Designing a nanobody against a GntR family transcriptional regulator

The target is a GntR family transcriptional regulator from Streptosporangiaceae.

Target sequence: MSDGHAWLTGWRVYTQLADRLRDRIVAGEYAAGSVLPSEAKLCQEFGIARNTARRGLAILEDEGLIVTIPSKGRVITAAAATPHAVYRYQLIAGDLREQIRHGELAAGAALPSELSLRRRYGASRNTVRQALGLLEREGLVVAEHGRGRFVRS

Starting nanobody, numbered sequentially rather than by an antibody scheme: EVQLVESGGGLVQPGGSLTLSCAASGSISGILVNAWYRQAPGKKRELVAGILYNGTTFYMDSVKGRFTISRDNAKNSVYLQMNSLRAEDTAVYYCAAITNRRSPGGPYLAYWGQGTLVTVSS

All structures and binding effects here are computed rather than measured, and may be mistaken.

The first variant is S29W/N100L. In the starting binder, S29 in CDR1 hydrogen-bonds to target D95 and touches E98, while N100 in CDR3 bonds to target R88 and the L91 backbone and rests against Y121. Predicted recognition of the target is better, and this variant becomes the reference, the design on which further mutations are made and judged. W29 gives up the D95 bond but lies across target E98, H102 and E104. L100 keeps the backbone bond to R88 and nestles against L91, D95 and Y121. Both probably bury more surface, though neither can be credited separately.

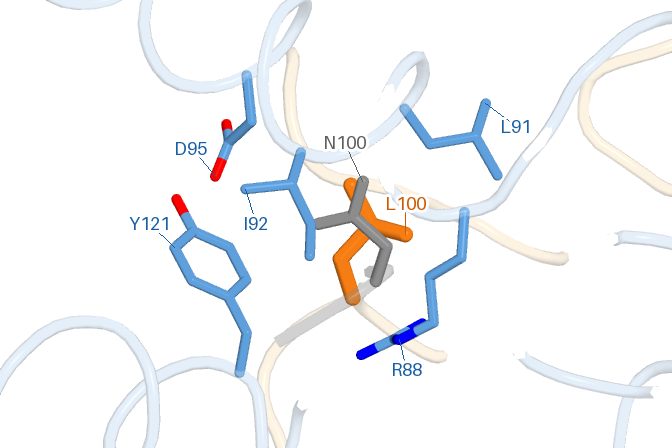
N100L, with the old side chain in gray, the new one in orange, and target R88, L91, I92, D95 and Y121 in blue. The close-ups each come from a single predicted structure, whose polar contacts are dashed; the description keeps to bonds found in a majority of the models.

Y53F/L100P changes binder Y53 in CDR2, which touches target V86 and L91, and the leucine just introduced beside R88, L91, D95 and Y121. Modelled binding is far worse than that of the reference, and the binder cannot be placed reliably. Proline has no backbone NH and restricts the chain, so it may distort CDR3 where it meets R88.

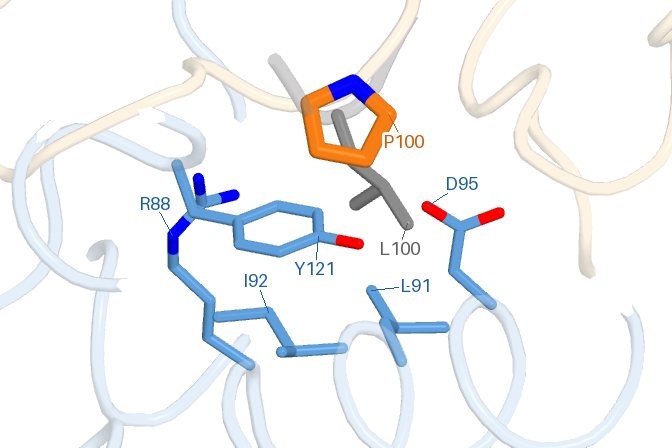
L100P laid onto the earlier design's pose, with target R88, L91, D95 and Y121.

Y53F alone removes only the hydroxyl from the ring facing target V86 and L91. Predicted affinity is lower, so the reference stands. F53 still touches both residues, while binder F58 loses contact with target K72. The tyrosine has no evident hydrogen bond to the target, so the contacts do not clearly explain the cost.

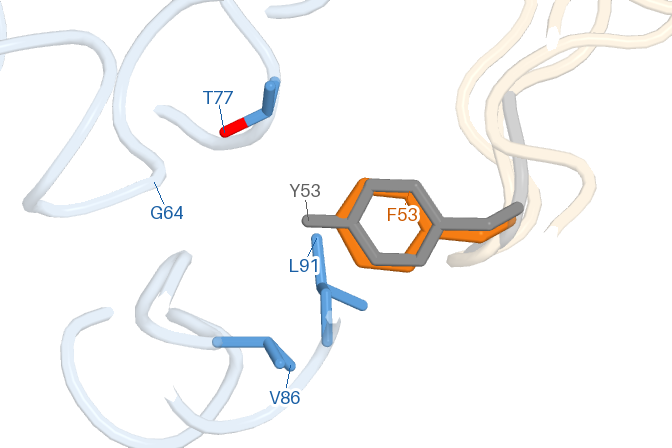
Y53F beside target T77, V86 and L91.

Y59V/R101L alters binder Y59 in CDR2, whose backbone bonds to target K72, and R101 in CDR3, which lies against target R120 and Y121. Computed affinity turns out lower, and neither mutation is kept. L101 retains both neighbors, but V59 makes no lasting contact. Binder W29 also loses target E104, and binder L52 loses V67. These losses may outweigh any relief from removing a positive charge beside R120.

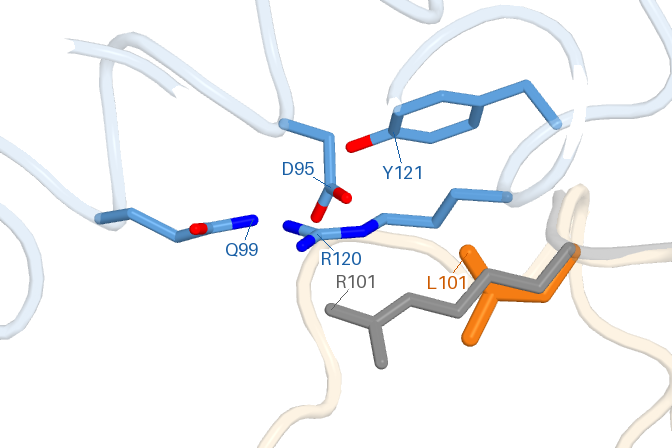
R101L among target D95, Q99, R120 and Y121.

Y53H/T57A puts a smaller, more polar ring against target V86 and L91 and trims binder T57, which only grazes target G33. Predicted recognition is far poorer, and the pair is dropped. No dependable bound arrangement emerges. Histidine plausibly suits the nonpolar patch badly, although T57A may contribute too.

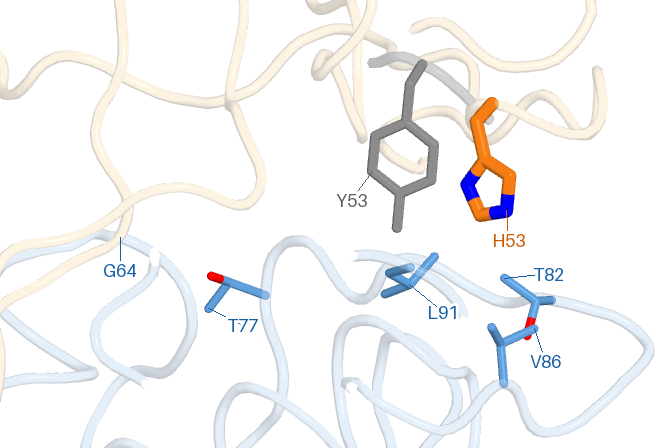
Y53H near target T77, T82, V86 and L91.

Y53M/F58I replaces two CDR2 aromatics: Y53, on target V86 and L91, and F58, which spans target G33, I69, K72 and V75. Binding is expected to be worse than that of the reference, which is retained. M53 reaches only L91, and I58 only G33 and V75. Elsewhere, binder W29 trades target H102 for D95, and framework L47 gains target I69. The aliphatic side chains seem unable to cover as much surface as the rings.

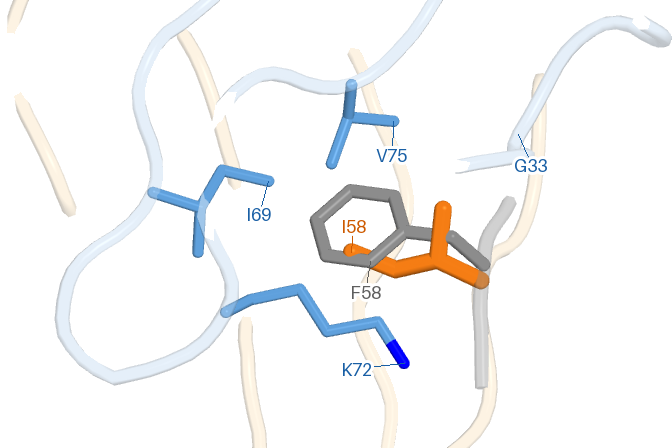
F58I with target G33, I69, K72 and V75.

Y53P substitutes proline for the tyrosine resting on target V86 and L91. Predicted affinity falls far below the reference, and the mutation is discarded. With no trustworthy placement, there are no contacts to inspect. Proline probably both falls short of the patch and changes the shape of CDR2.

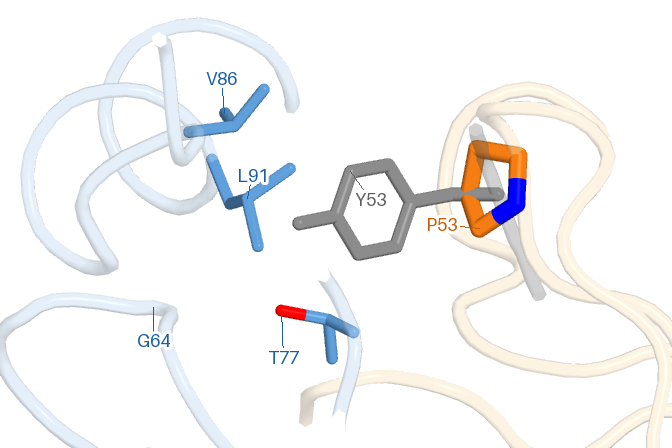
Y53P alongside target T77, V86 and L91.

Y53D puts a short, charged side chain at the same site by target V86 and L91. Computed affinity turns out far lower, so tyrosine stays. The binder again finds no convincing position. A likely reason is that a carboxylate would have to shed water against hydrocarbon side chains that offer nothing in return.

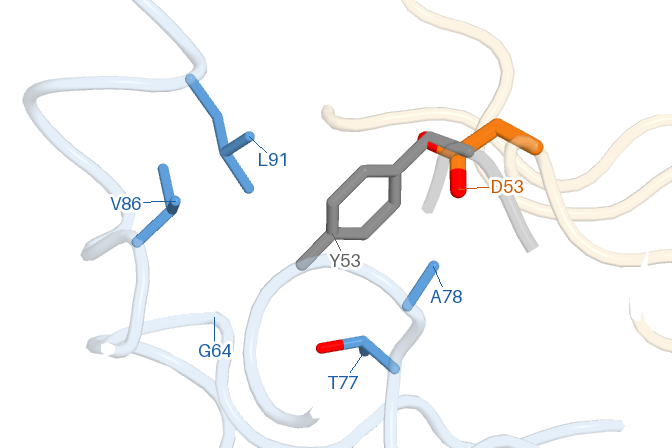
Y53D near target T77, A78, V86 and L91.

R101Y replaces the binder arginine that touches target Y121 and the similarly charged R120. Predicted recognition is better, and this variant becomes the reference. Y101 keeps both contacts and also touches and hydrogen-bonds to target D95. It probably helps by removing repulsion while supplying a polar tip, which the leucine in Y59V/R101L lacks.

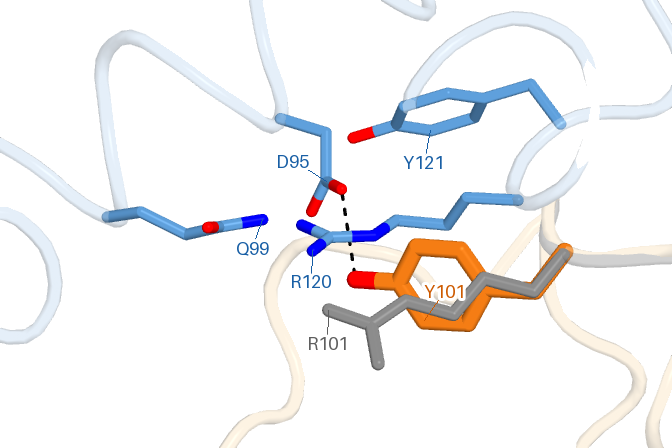
R101Y among target D95, Q99, R120 and Y121.

W29F/Y53F shrinks the binder ring lying on target E98 and H102 and removes the hydroxyl beside V86 and L91. Modelled binding is on par with that of the reference, which stays in place. F29 touches target E98, Q99, H102 and E104, F53 keeps its partners, and binder Y101 gains a hydrogen bond to target Q99. Phenylalanine appears workable at position 29, and the added contacts may offset a cost from Y53F.

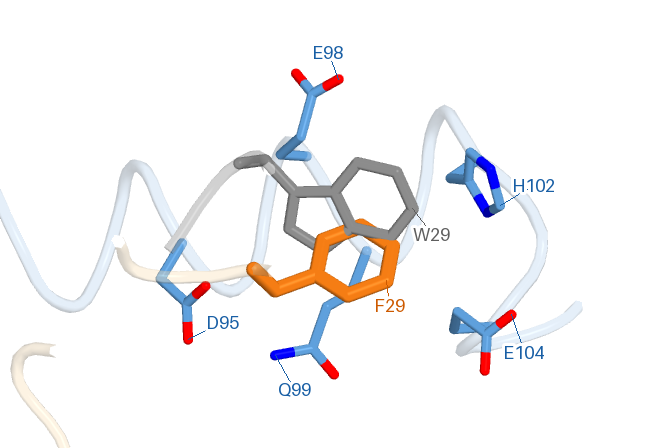
W29F beside target E98, Q99, H102 and E104.

W29T exchanges the tryptophan on target E98 and H102 for a small polar residue. Predicted affinity is lower than the reference's, so tryptophan remains. T29 hydrogen-bonds to target D95, as the original serine does, but loses the ring's contacts. Binder S27 also loses its bond to target E104, and binder Y108 no longer presses against E61. Broad aromatic coverage seems worth more here than the recovered hydrogen bond.

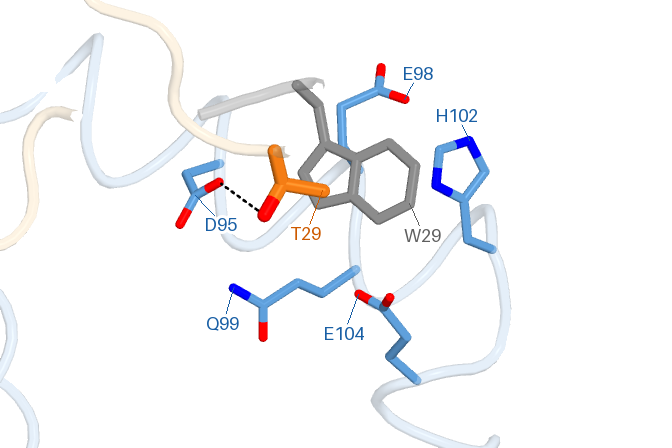
W29T with target D95, E98, H102 and E104.

L52V/Y101K shortens binder L52 in CDR2, which touches target V67 and T77, and replaces the tyrosine engaging D95, R120 and Y121. Computed affinity turns out lower, and neither mutation is carried forward. V52 reaches only T77, while K101 keeps R120 and Y121 but does not engage D95. Binder G30 loses its backbone bond to D95, and binder F58 parts from target K72. Both the shorter reach and the return of positive charge near R120 could be responsible.

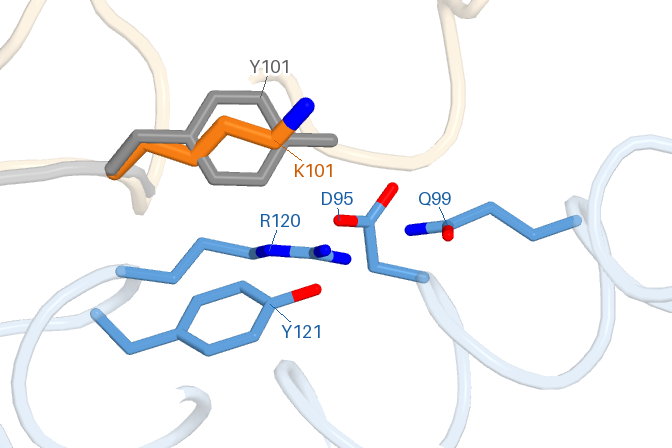
Y101K among target D95, Q99, R120 and Y121.

Y53F/T56V removes two hydroxyls from CDR2. Y53 sits on target V86 and L91, while T56 touches target A32 and bonds to the T77 backbone. Predicted recognition is better, and both mutations enter the reference. F53 keeps its neighbors, and V56 keeps A32 without the hydrogen bond. Framework Y37 now leans on target P70, and binder Y108 takes over the V67 contact from L52. Since Y53F alone is unfavorable in an earlier reference, a nonpolar valine beside A32 is the likelier source of the gain, but T56V is not tested alone.

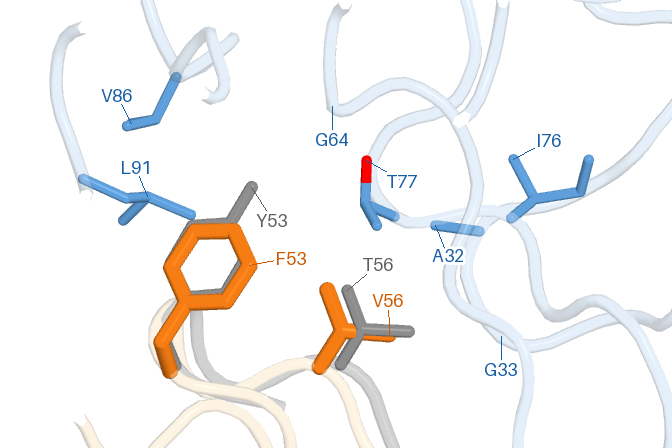
Y53F/T56V with target A32, G33, T77, V86 and L91.

A110I enlarges a CDR3 alanine that has no persistent contact with the target. Binding is predicted to be better than that of the reference, and the mutation is kept. I110 reaches target P70, and binder L47 gains a backbone hydrogen bond to target S71. The larger side chain probably extends the hydrophobic contact around the proline ring.

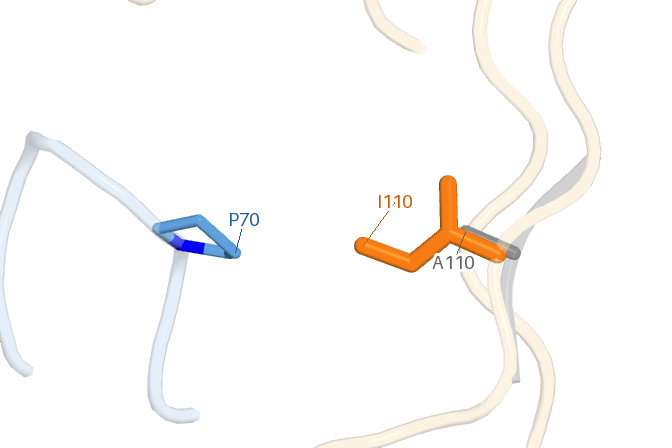
A110I beside target P70.

R102H changes a CDR3 arginine that forms a salt bridge with target E61, touches G122, and bonds backbone to backbone with R120 and G122. Predicted affinity is far lower, so the reference stands. H102 touches Y121 and G122 and keeps the R120 bond, but the salt bridge and the G122 bond disappear. Binder L47 loses target I69 and S71, and binder P104 loses R119, although W29 gains a bond to the target's own H102 and L52 regains V67. Histidine, shorter and mostly neutral, probably cannot replace arginine as the partner of E61.

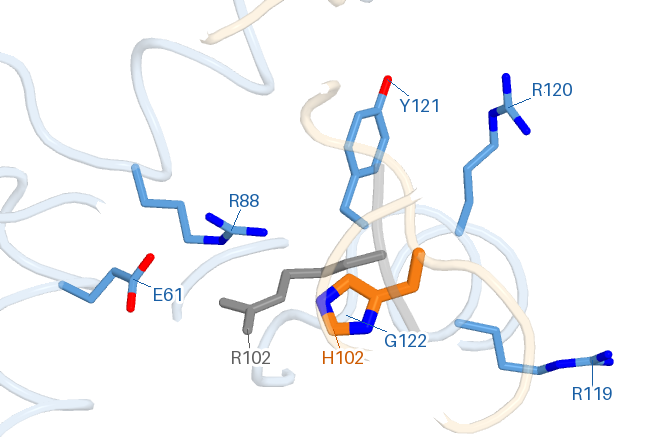
R102H with target E61, R120, Y121 and G122.

The best design overall carries S29W/Y53F/T56V/N100L/R101Y/A110I. It is predicted to bind far better than the starting nanobody, with a confidently modelled interface.

Final sequence: EVQLVESGGGLVQPGGSLTLSCAASGSIWGILVNAWYRQAPGKKRELVAGILFNGVTFYMDSVKGRFTISRDNAKNSVYLQMNSLRAEDTAVYYCAAITLYRSPGGPYLIYWGQGTLVTVSS

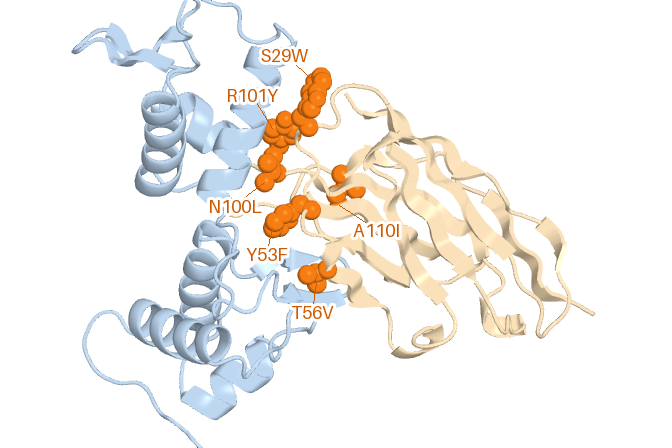
The final complex, with the target in pale blue, the binder in pale orange, and side chains that differ from the start as orange spheres.

Against this target, the predictions favor broad aromatic and nonpolar contacts around a few polar anchors. Binder position 29 prefers an aromatic ring over target E98 and H102. In CDR2, position 53 needs tyrosine or phenylalanine against target V86 and L91, with phenylalanine doing well alongside V56. Binder L52, F58 and Y59 are best retained, though each is changed only in a pair. In CDR3, the favored residues are leucine at 100 against target L91 and Y121 (introduced together with W29), tyrosine at 101 bonding to D95, arginine at 102 pairing with E61, and isoleucine at 110 on P70.

The predictions disfavor proline or aspartate at binder position 53, threonine in place of the ring at 29, and histidine in place of R102. On the less direct evidence of paired mutations, they also disfavor histidine or methionine at 53, proline at 100, and leucine or lysine at 101.